Q: The target is a Fido domain-containing protein from Sordariomycetes.

Target sequence: MNAFSRSMHEFQLLSSISTYSLEHSPLRIMSSAAPCRFLTVAQVKRLHMRHIAKASPTQPAMLESAVNSPVNHEHYGQKDLFVLAGVLAEKIALDHSYQDGNKRTALYAADMFLKMNGHQLQKRTNGESEAEFNEELSDAHVLVATRRWTPEDLGNYYRSIAEALVKNQED

Starting antibody Fv, each chain numbered sequentially: VH: QVQLQQSGADLVRPGASVKLSCTASGFTFTRYPMHWVKQRPEQGLEWIGRISPNNGDTKYAPKFQDKATLTADTSSNTAYLQLSSLTSEDTAVYYCGRGLFLSSWGQGTTLTVSS VL: DIVMTQSQKLMSTSVGDRVSITCKASQIVSGVVAWYQQKPGQSPKPLIYLSDKRFTGVPDRFTGSGSGTDFTLTINNVQSDDLADYFCLQYSQFPFTFGAGTKLELK

A: Every structure and binding outcome here comes from a computed model of the interface, not from measurement.

Q: What does VL V32A do?

A: VL Val32 only grazes the target's Leu143, Arg148 and Trp149. With alanine, predicted affinity falls sharply, and the model finds no reliable pose. Such light contacts hardly explain this, though valine may support its loop.

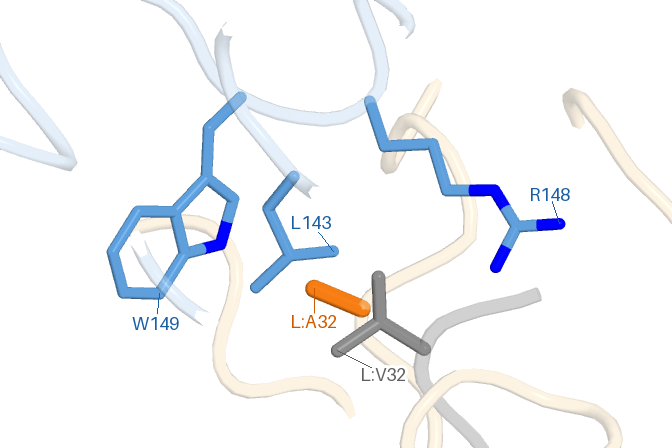
VL V32A near target Leu143, Arg148 and Trp149, with the old side chain gray, the new one orange and target residues blue. Each close-up shows one of several predicted models, with close polar atoms joined by dashes; the text counts only contacts that most of the models share.

Q: And VH L100V?

A: VH Leu100, in CDR-H3, packs against target Glu136, Trp149 and Tyr157, and its backbone hydrogen-bonds to Glu136. Predicted affinity decreases. The antibody sits differently, with Val100 making only a backbone hydrogen bond to Glu132. Valine is probably too short to reach the aromatic pair.

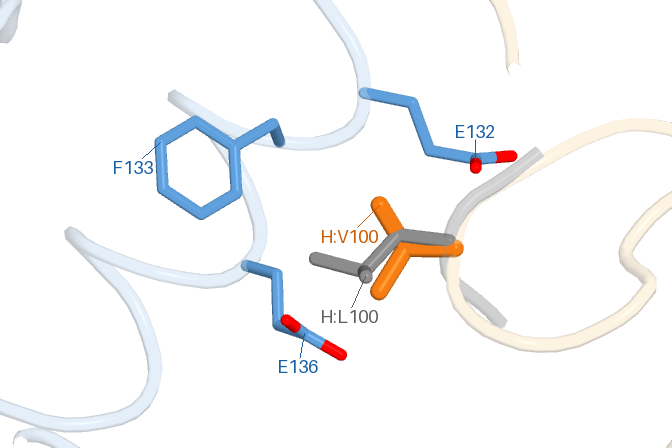
VH L100V with target Glu132, Phe133 and Glu136, the old binder overlaid on the new pose.

Q: What if VH L100V is paired with VH F27W?

A: VH Phe27 brushes target Glu130, while Leu100 lies against the aromatic pair. This variant is far less likely to bind, by the model, and has no dependable pose. It fares worse than L100V alone, suggesting that the bulkier tryptophan adds strain.

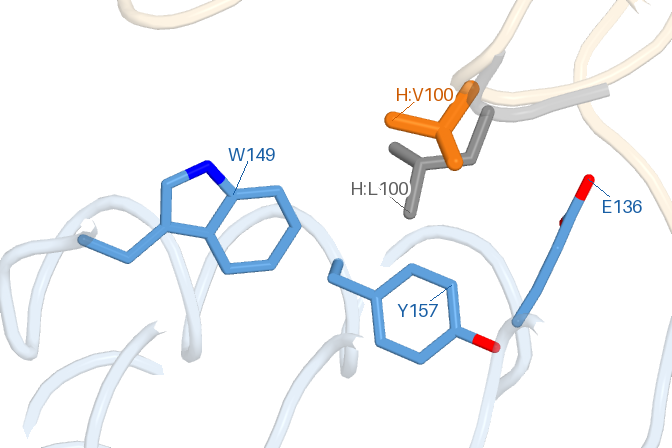
VH L100V overlaid on the earlier pose, with target Glu136, Trp149 and Tyr157.

Q: How about VH S52A with VH N54K?

A: In CDR-H2, Ser52 rests on target Ser160, while Asn54 hydrogen-bonds to the Ala162 backbone and contacts Glu163. Predicted affinity rises, making this the running best. Ala52 still meets Ser160, Lys54 packs on Glu163, and VH Thr30 gains a hydrogen bond to Gln122. Lysine may suit its acidic neighbor, but neither substitution is tested alone.

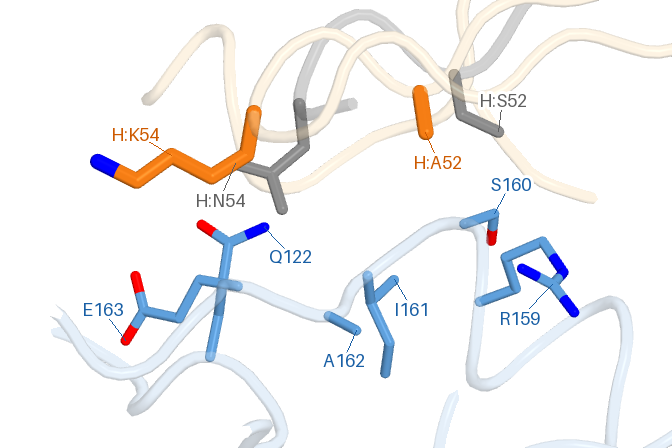
VH S52A and N54K with target Gln122 and the stretch from Arg159 to Glu163.

Q: What happens with VL G31V?

A: The backbone of VL Gly31 hydrogen-bonds to target Arg148. Predicted affinity is lower than for the running best. Val31 packs on Arg148, but the backbone bonds from both VL positions 30 and 31 disappear. Glycine may permit a loop shape that branched valine resists.

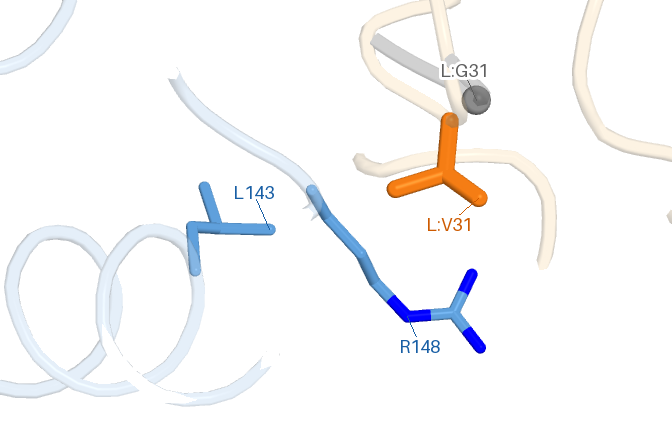
VL G31V with target Leu143 and Arg148, the old binder overlaid on the new pose.

Q: And VH F101Y together with VL Y91L?

A: VH Phe101 lies against target Glu136 and Asp139, and VL Tyr91 skims Trp149. Predicted affinity increases, so both substitutions join the running best. Tyr101 keeps the packing and adds a hydrogen bond to Asp139, while Leu91 makes no lasting target contact. VL Tyr49 picks up Glu135, and VL Lys53 loses its salt bridge to Asp139. The added hydroxyl plausibly helps, though its share cannot be separated.

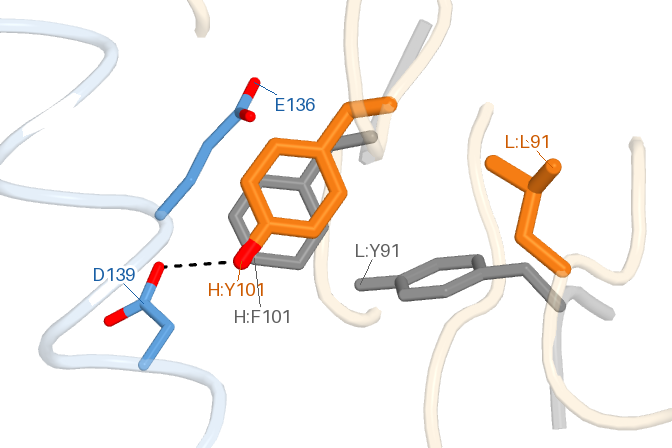
VH F101Y and VL Y91L with target Glu136 and Asp139.

Q: What about VH L100D?

A: Leu100 still rests on target Glu136, Trp149 and Tyr157. Aspartate sends predicted affinity steeply down, leaving no credible pose. It likely sacrifices hydrophobic packing while bringing a negative charge close to Glu136.

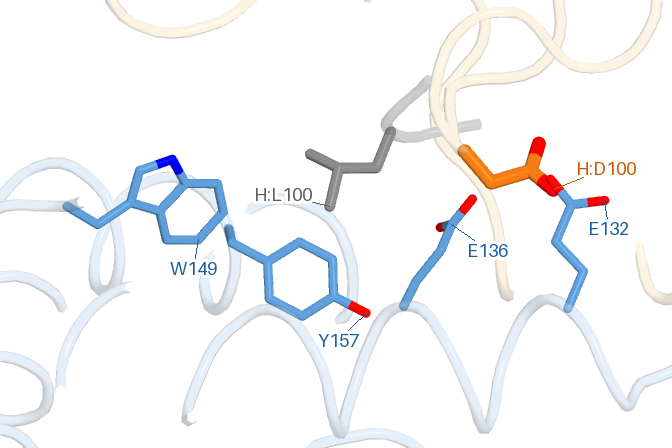
VH L100D overlaid on the earlier pose, with target Glu132, Glu136, Trp149 and Tyr157.

Q: How does VL G31V fare on the present running best?

A: Gly31 still offers its backbone to target Arg148. Predicted affinity is far lower, and this time the model cannot settle on a pose. That again fits a need for glycine, though the contacts do not explain the larger penalty.

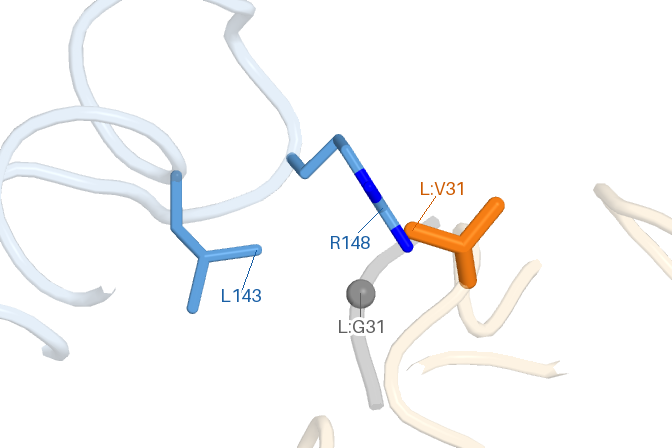
VL G31V overlaid on the earlier pose, with target Leu143 and Arg148.

Q: What do VH R31I and VH S103E do together?

A: VH Arg31 hydrogen-bonds to the backbone of target Lys123 and packs on Glu130 and Phe133; VH Ser103 hydrogen-bonds to Glu132. Predicted affinity is about unchanged, so the running best stays. Ile31 packs on Gln122, Glu130 and Phe133, VH Lys54 also reaches Gln122, and Glu103 sits near the like-charged Glu136. Extra packing may offset the repulsion and lost hydrogen bonds.

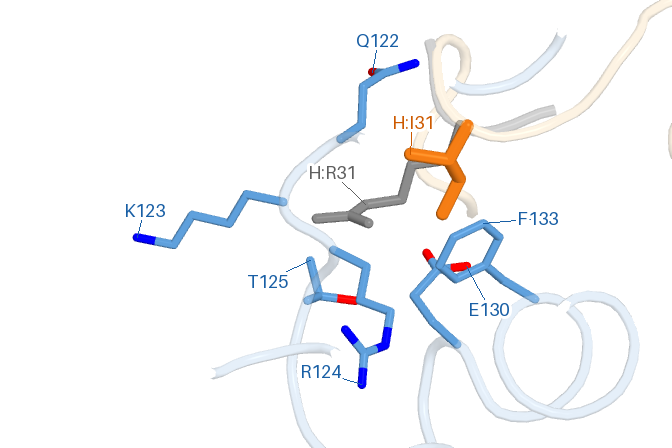
VH R31I with target Gln122, Lys123, Glu130 and Phe133.

Q: And VH L100H with VL L50E?

A: VH Leu100 contacts target Glu136 and the aromatic pair, and VL Leu50 leans on Leu143. The variant is much less likely to bind, by the model, with no trustworthy pose. Both substitutions put polar groups into hydrophobic contacts, so either could be responsible.

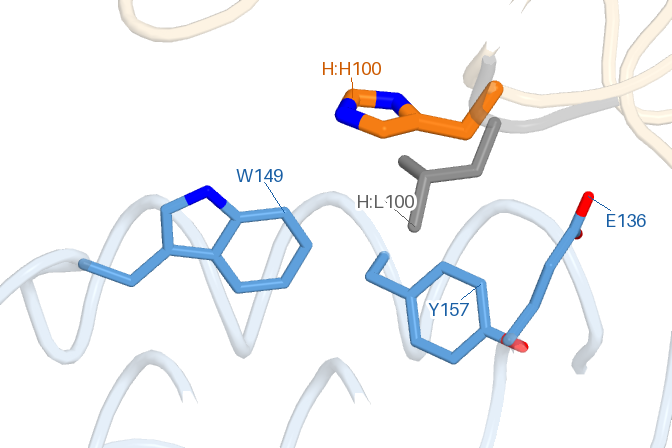
VH L100H overlaid on the earlier pose, with target Glu136, Trp149 and Tyr157.

Q: What comes of VH G99L with VH Y101F?

A: Gly99 just touches target Glu136, while Tyr101 packs on Glu136 and Asp139 and hydrogen-bonds to the latter. Predicted affinity falls a long way. Leu99 finds no steady partner. Phe101 loses the hydrogen bond but spreads onto Ala140, Leu143, Trp149 and Tyr157, while VH Thr28 and Tyr32 lose their hydrogen bonds to Glu130. Earlier designs tolerate Phe101, so Leu99 may be distorting the loop, although it is not tested alone.

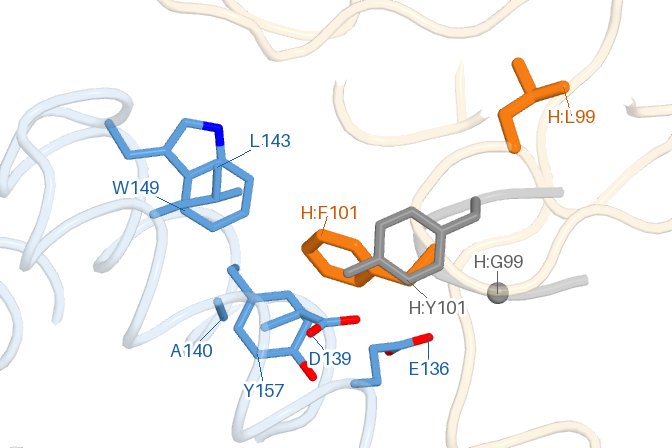
VH G99L and Y101F with target Glu136, Asp139, Ala140, Leu143, Trp149 and Tyr157.

Q: How about VH T28H with VL G31Y?

A: VH Thr28 hydrogen-bonds to target Glu130 through its side chain and backbone, and VL Gly31 bonds to Arg148. Predicted affinity decreases greatly, and no convincing pose emerges. Losing glycine is a plausible cause, given the valine results, but histidine may contribute.

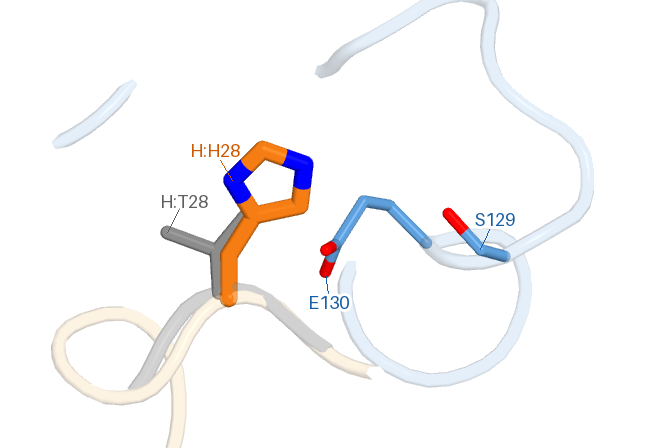
VH T28H overlaid on the earlier pose, with target Ser129 and Glu130.

Q: What does VH Y32R do?

A: VH Tyr32 hydrogen-bonds to target Glu130 and the Phe133 backbone, and packs on Glu132, Phe133 and Glu136. With arginine, predicted affinity is lower. Arg32 forms salt bridges with Glu130 and Glu132 and still touches Phe133, while VH Arg31 trades its Lys123 backbone bond for one to Arg124. Charge pairing apparently cannot replace the ring's fit.

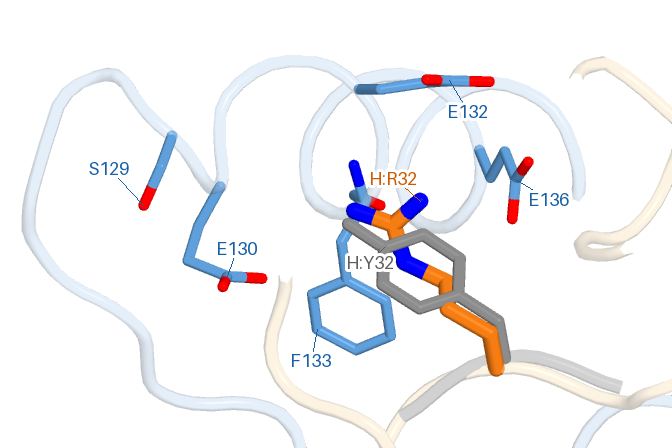
VH Y32R with target Glu130, Glu132, Phe133 and Glu136.

Q: And VH P33W?

A: VH Pro33 makes only a glancing contact with target Ser160. Predicted affinity rises, and this variant becomes the running best. Trp33 packs on Trp149 and Tyr157 and hydrogen-bonds to Ser160. The pose shifts: VH Thr28 loses its bonds to Glu130, and Thr30 its backbone bond to Gln122. VH Arg31 gains a salt bridge with Glu130 and a bond to the Leu121 backbone, though it nears the positive Lys123. Covering the aromatic patch probably outweighs the losses.

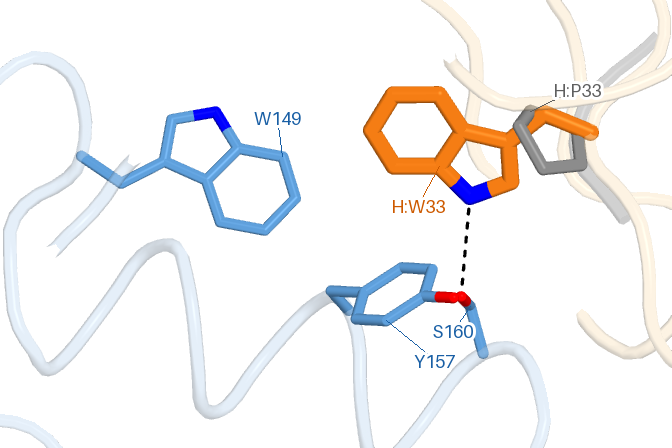
VH P33W with target Trp149, Tyr157 and Ser160, the old binder overlaid on the new pose.

Q: Which design is best overall?

A: That last variant, carrying VH P33W, S52A, N54K and F101Y with VL Y91L. Its predicted affinity is far higher than the starting design's, and its interface is modelled with confidence.

Final sequence: VH: QVQLQQSGADLVRPGASVKLSCTASGFTFTRYWMHWVKQRPEQGLEWIGRIAPKNGDTKYAPKFQDKATLTADTSSNTAYLQLSSLTSEDTAVYYCGRGLYLSSWGQGTTLTVSS VL: DIVMTQSQKLMSTSVGDRVSITCKASQIVSGVVAWYQQKPGQSPKPLIYLSDKRFTGVPDRFTGSGSGTDFTLTINNVQSDDLADYFCLQLSQFPFTFGAGTKLELK

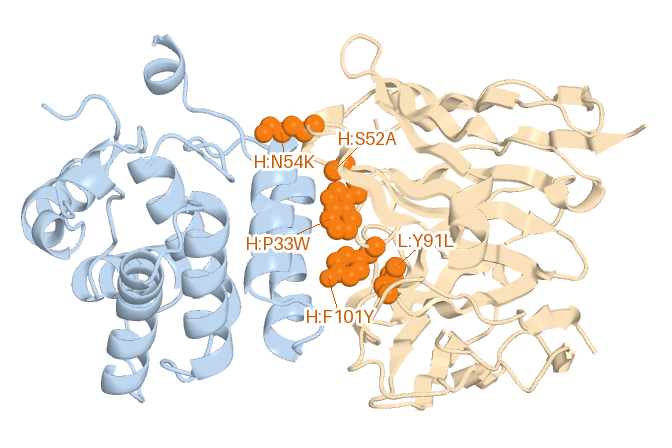
The whole final complex, with the target pale blue, the binder pale orange and side chains that differ from the start as orange spheres.

Q: What does this target want from a binder?

A: The predictions favor large hydrophobic side chains against target Trp149 and Tyr157, supplied by VH Leu100 and Trp33, with VH Tyr32's ring on Phe133. The target's acidic residues take polar or positive partners: VH Arg31 at Glu130 and Glu163, VH Arg98 at Glu132, VL Lys53 at Glu135 and Asp139, and VH Tyr101 and VL Tyr49 at Asp139. VH Ala52 and Lys54, favored as a pair, meet the stretch around Ser160. Near Leu143 and Arg148, the model prefers VL Gly31 and Val32.

It disfavors shortening or charging VH position 100, enlarging VL Gly31, trimming VL Val32 and exchanging VH Tyr32 for arginine. Bulk at VH positions 27 and 99 and acid at VL position 50 are suspect, but appear only in pairs. Extra contacts or salt bridges alone do not guarantee higher predicted affinity.